# Reading a nanobody interface on NXF5, substitution by substitution

Our target was the RRM domain of human nuclear RNA export factor 5 (NXF5). The site consisted mainly of a helix and the loop that follows it, and the binder was a nanobody.

The target sequence: WFKVTIPYGIKYDKAWLMNSIQSNCSVPFTPVDFHYIRNRACFFVQVASAASALKDVSYKIYDDENQKICIFVSHFTAPY

The starting nanobody: EVQLLESGGGEVQPGGSLRLSCAASGFTLGNYRMSWYRQAPGKQREWVSTILSLGSTSYAESVKGRFTISRDNAKNTLYLQMSSLRAEDTAVYYCATVILELLPGERFLVKDYWGQGTLVTVKP

All structures and binding effects here were predicted by computation, and none was measured. Numbering is sequential along each chain, with no antibody scheme. Each design was ranked against the parent sequence, meaning the best one up to that point.

## R33Q

Let us begin in the binder's CDR1, where R33 became glutamine. The arginine had rested on target S23 and hydrogen-bonded to the backbone of C25 and S26. The modelled interaction got weaker. Glutamine still met S23 and bonded to the Q22 and C25 backbone, but seemed too short to reach S26.

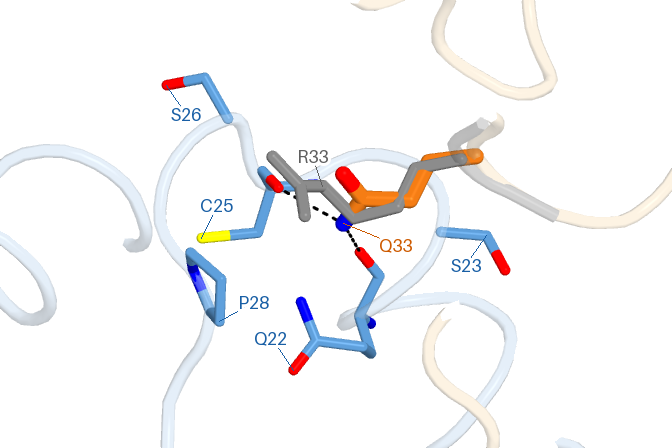
R33Q beside target Q22, S23, C25 and S26, with the old side chain gray, the new one orange and target residues blue. In every panel, a dashed line is a polar contact in that particular model; only those that persist from model to model count as bonds in the text.

## L100Q and E106I

In CDR3, L100 had packed against target M18, Q22 and P31, while E106 formed a salt bridge with K14. With L100Q and E106I, the design was predicted to bind far worse, and no reliable pose emerged. A polar amide probably suited that largely hydrophobic patch poorly, although the salt bridge was removed too.

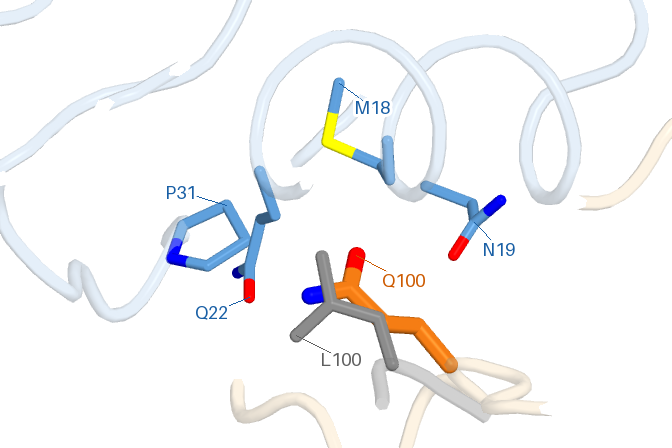
L100Q among target M18, N19, Q22 and P31.

## S53T

S53T added a methyl group in CDR2, where serine had lain against target S23, bonded backbone to backbone. This was predicted to destabilize the complex. Threonine traded that bond for one to target N24, and binder L52 and L54 lost hold of N24. The branched side chain may have displaced the loop.

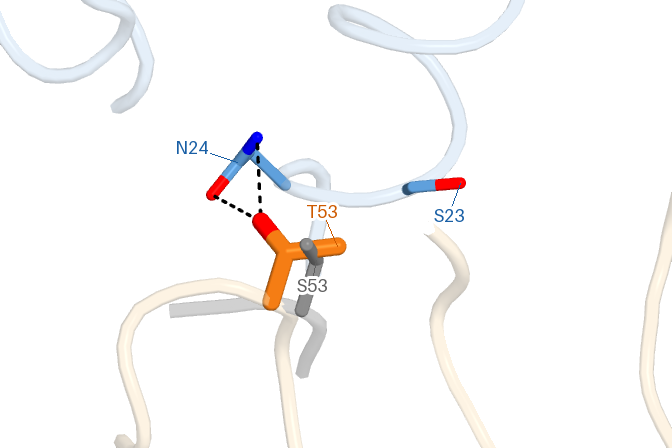
S53T next to target S23 and N24.

## Y32H

Binder Y32, which leaned on target N19, became histidine. Predicted binding was worse. Histidine only grazed N19 and S23, suggesting that the smaller ring covered the helix less well.

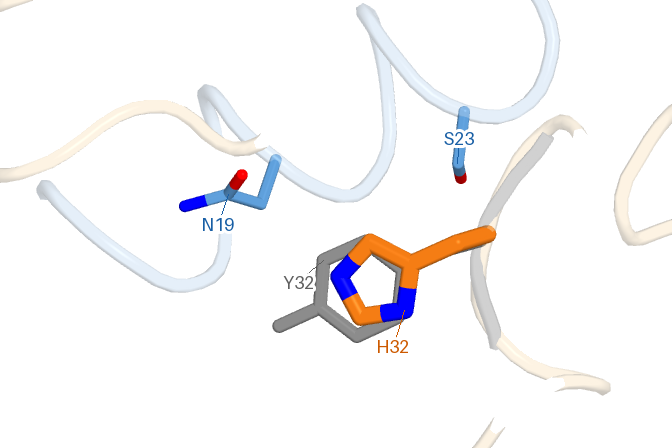
Y32H with target N19 and S23.

## R33Y and L54S

Here R33Y replaced the backbone-binding arginine, and L54S shortened a CDR2 leucine that touched target N24 and K60. Together they weakened the modelled interaction. Tyrosine lay against Q22 and S23 without arginine's hydrogen bonds, and serine scarcely reached N24. Either loss could have mattered.

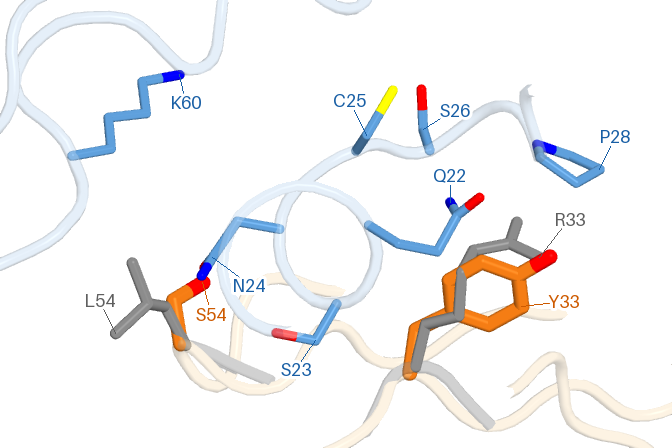
R33Y and L54S along target Q22 to S26, with P28 and K60.

## R33Y and L102W

The same R33Y substitution was paired with L102W, enlarging a CDR3 leucine that sat against target K14. This design was predicted to bind much worse and could not be placed with confidence. The bulky indole may have compounded the loss of arginine.

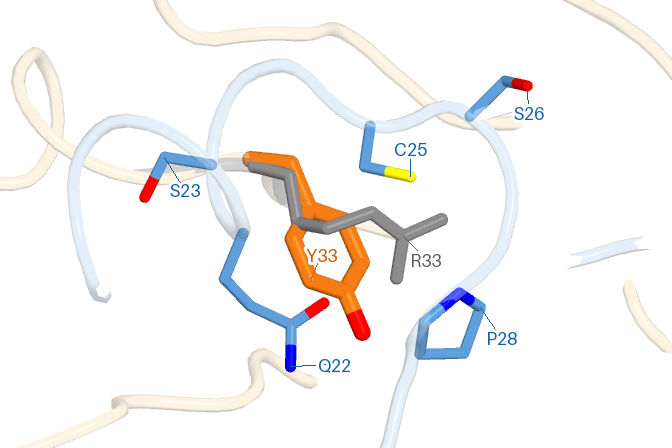
R33Y laid onto the parent's pose, near target S23, C25 and S26.

## R33H and I99V

R33H put histidine where arginine had gripped the target loop, and I99V trimmed a CDR3 residue that merely brushed target N19. The modelled interaction became far weaker, with no dependable pose. Since I99 touched so little, R33H was the likelier cause, though it was not isolated.

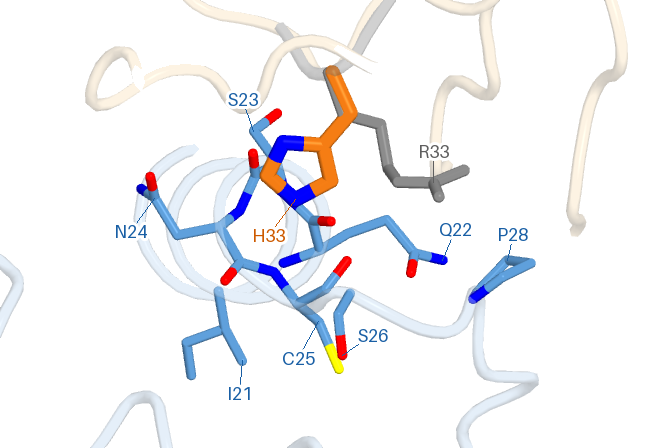
R33H overlaid on the parent's pose, beside target I21 to S26 and P28.

## Y32F and L100I

Y32F removed the hydroxyl from the ring on target N19, while L100I moved a branch in the side chain on M18, Q22 and P31. The pair was predicted to destabilize the complex. Phenylalanine kept N19, but isoleucine lost P31, hinting that shape mattered at position 100 as well as hydrophobicity.

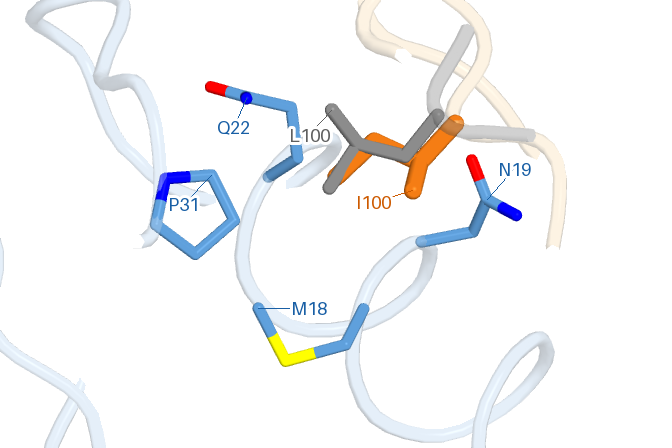
L100I against target M18, N19, Q22 and P31.

## R33L and S53T

R33L and S53T both altered binder residues resting on target S23. Predicted binding was far worse, and the pose was uncertain. Leucine's side chain cannot donate hydrogen bonds, which plausibly added to the penalty we saw for threonine alone.

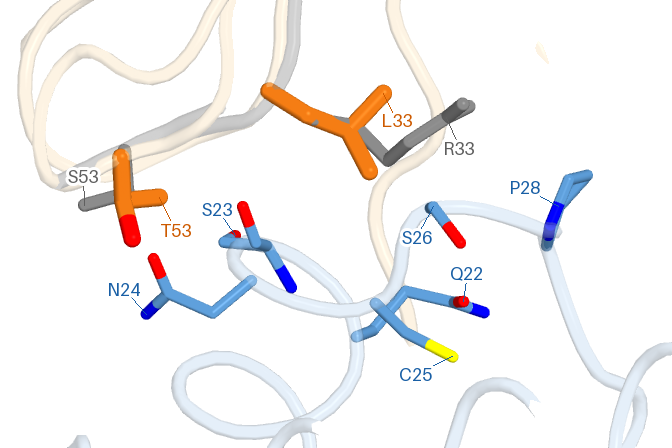
R33L and S53T placed on the parent's pose, with target Q22 to S26 and P28.

## Y32L and S53Y

Y32L removed the ring over target N19, and S53Y introduced one where serine met target S23. This combination greatly weakened the modelled interaction. No trustworthy pose remained, but tyrosine may have been too large for a spot where the backbones came so close.

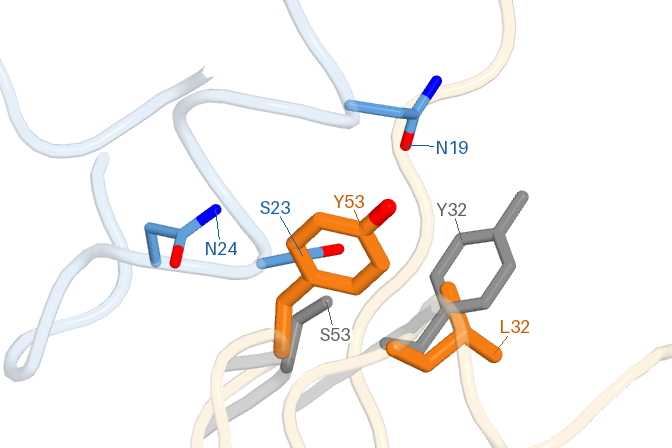
S53Y and Y32L near target N19, S23 and N24.

## L100Q and L102I

Back in CDR3, L100Q replaced the leucine on target M18, Q22 and P31, and L102I reshaped the one on K14. The design was predicted to bind far worse, without a settled pose. Both designs containing L100Q had now fared this way, suggesting a need for a nonpolar side chain there.

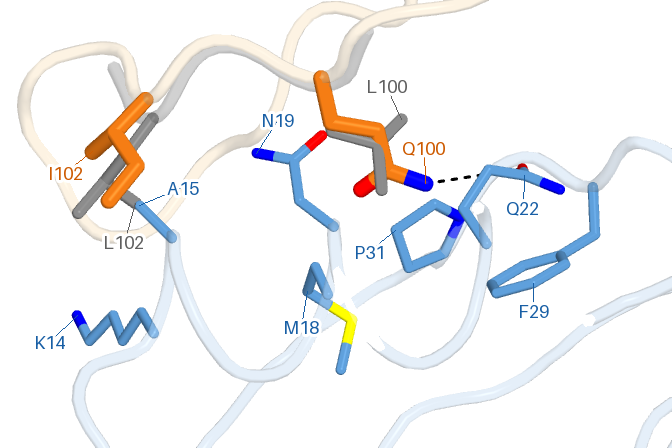
L100Q and L102I with target K14, M18, Q22 and P31.

## V98I

V98I lengthened a CDR3 valine that touched target Q22. The modelled interaction got stronger, and this design became the parent sequence. Isoleucine kept Q22 and reached P28, probably filling a little spare room. Elsewhere, binder R33 gained a backbone hydrogen bond to target S23, and binder L52 settled against C25 and S26.

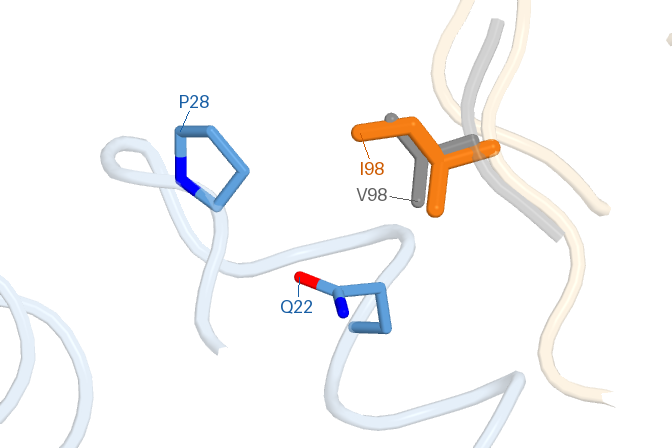
V98I beside target Q22 and P28.

## L52F and L54F

In CDR2, L52 now covered target N24, C25 and S26, while L54 touched N24 and K60. Changing both to phenylalanine was predicted to destabilize the complex. F54 preserved its contacts, but F52 lost C25, and binder S53 no longer packed against target S23. The rings perhaps fitted less snugly.

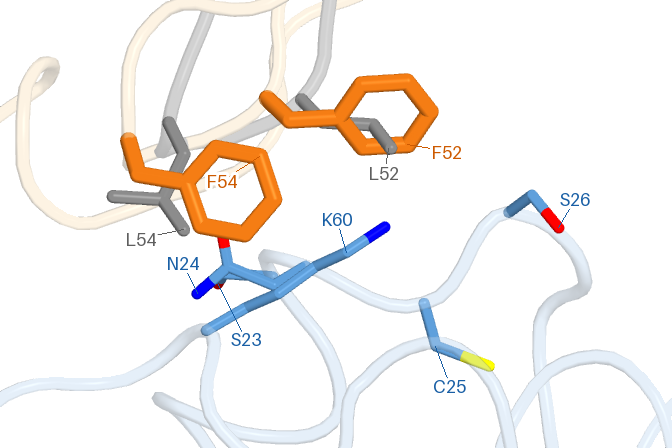
L52F and L54F by target S23 to S26 and K60.

## E106K

E106K reversed the charge of the binder's salt-bridge partner for target K14. The design was predicted to bind worse. The new lysine left K14 and only skimmed target F34, consistent with repulsion between positive charges.

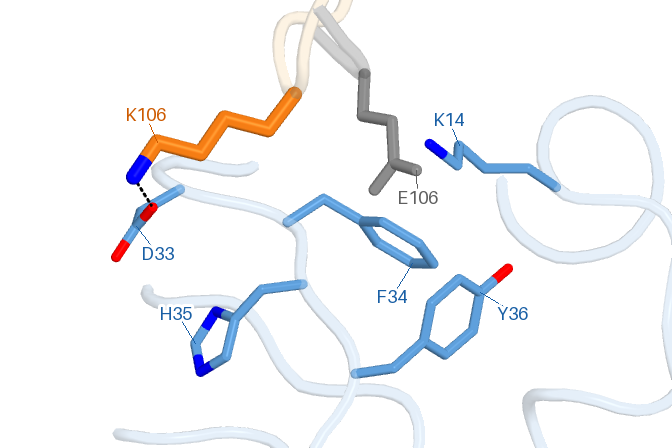
E106K near target K14 and F34.

## E106G and R107E

E106G removed the side chain paired with target K14, and R107E reversed a binder charge that had no lasting target contact. Together they were predicted to stabilize the complex, and both joined V98I in the parent sequence. The contacts did not explain why: glycine held nothing consistently, and E107 lay near the like-charged target D33.

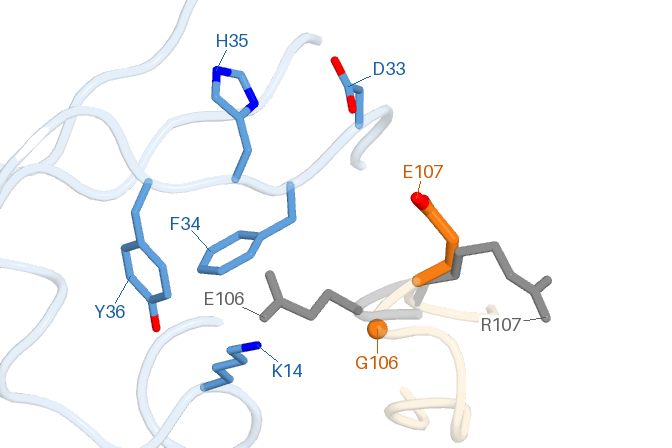
E106G and R107E with target K14, D33 and F34.

## Y32F and V110F

Y32F, over target N19, returned alongside V110F, at a CDR3 valine resting on target T30. The modelled interaction got much weaker. Yet F32 retained N19, and F110 spread across P28, F29 and T30. Binder R33 lost its backbone bond to target S23, so the added bulk may have shifted the fit, but the contacts hardly accounted for so large a drop.

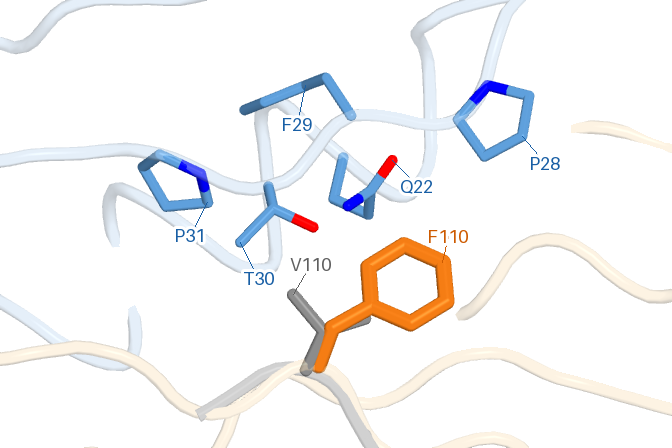
V110F beside target P28, F29 and T30.

## R33M and F108Q

R33M replaced the arginine on target S23, C25, S26 and P28, while F108Q replaced a CDR3 ring nestled among K14, A15, M18 and F34. This was predicted to destabilize the complex severely, leaving no credible pose. Losing hydrogen bonds and aromatic packing at once was a plausible cause.

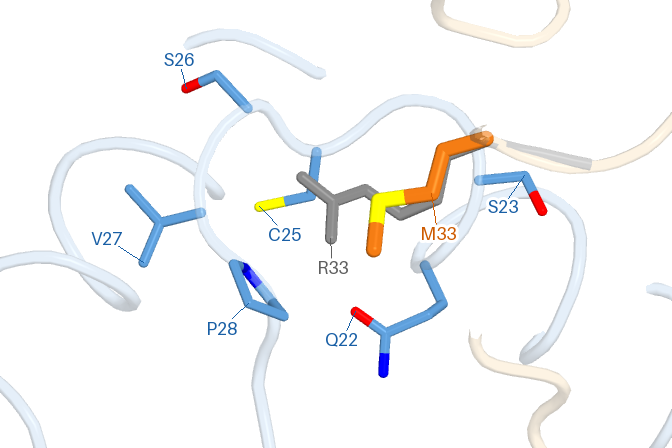
R33M superimposed on the parent's pose, near target S23, C25, S26 and P28.

## Y32N and R33H

Y32N and R33H shrank the CDR1 neighbours that held target N19 and the loop backbone, respectively. The design was predicted to bind far worse, and its placement was unresolved. The shorter side chains probably could not span helix and loop.

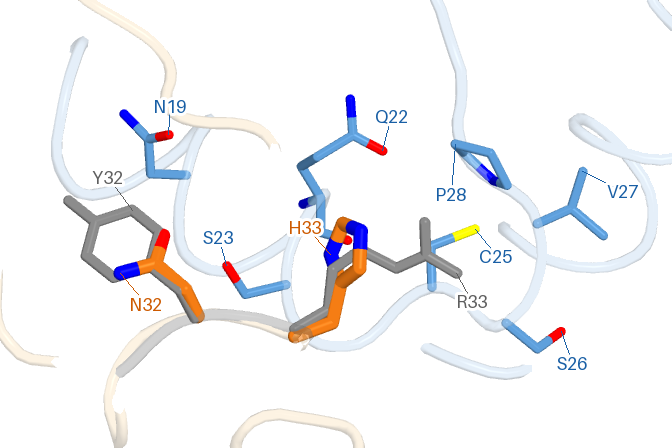
R33H and Y32N laid onto the parent's pose, with target N19, S23, C25 and S26.

## G106D and D112Y

G106D and D112Y changed CDR3 positions that had no persistent contact with the target. The modelled interaction strengthened, and both substitutions were kept. Aspartate formed a salt bridge with target K14 and packed against K14 and F34, whereas tyrosine only brushed P28. That pointed toward D106, although neither substitution was tested alone.

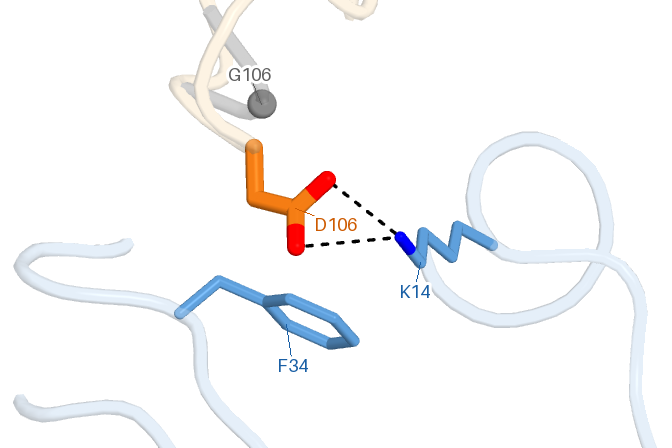
G106D with target K14 and F34.

## The highest-ranked design

That last design ranked highest and was predicted to bind far better than the start. It differed by V98I, E106D, R107E and D112Y, and its interface was modelled with confidence.

Its sequence: EVQLLESGGGEVQPGGSLRLSCAASGFTLGNYRMSWYRQAPGKQREWVSTILSLGSTSYAESVKGRFTISRDNAKNTLYLQMSSLRAEDTAVYYCATIILELLPGDEFLVKYYWGQGTLVTVKP

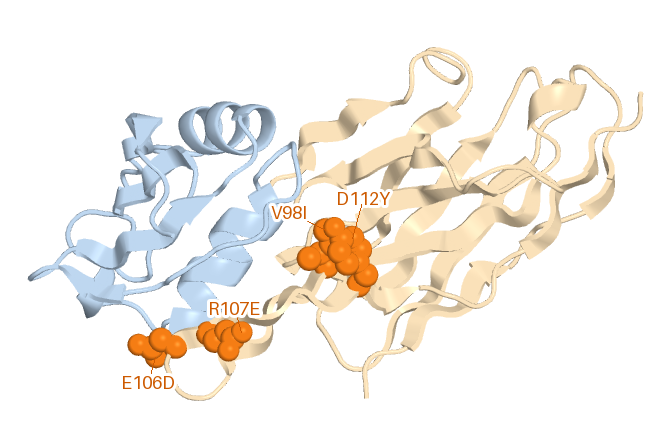
The whole final complex, with the target pale blue, the binder pale orange and side chains that differ from the start as orange spheres.

## What this target wanted from a binder

So what should we take away? Where the target helix turned into loop, the predictions favored arginine at binder position 33, long enough to donate hydrogen bonds to the target backbone. Every design replacing it ranked lower. Nearby, they favored tyrosine at 32 over target N19, a small serine at 53 against S23, and leucines at 52 and 54 around N24.

In CDR3, they favored well-fitted hydrophobic side chains: isoleucine at 98 against target Q22 and P28, leucine at 100 on M18 and P31, and phenylalanine at 108 by M18 and F34. The evidence for the last two came from paired substitutions. Aspartate at 106 appeared to suit target K14, though one design improved without that salt bridge.

The predictions argued against lysine at binder position 106 and branching at 53. With less certainty, they also argued against polar residues at 100 and 108, and against large rings at 52, 53, 54, 102 and 110. On this surface, touching more of the target did not always mean stronger predicted binding.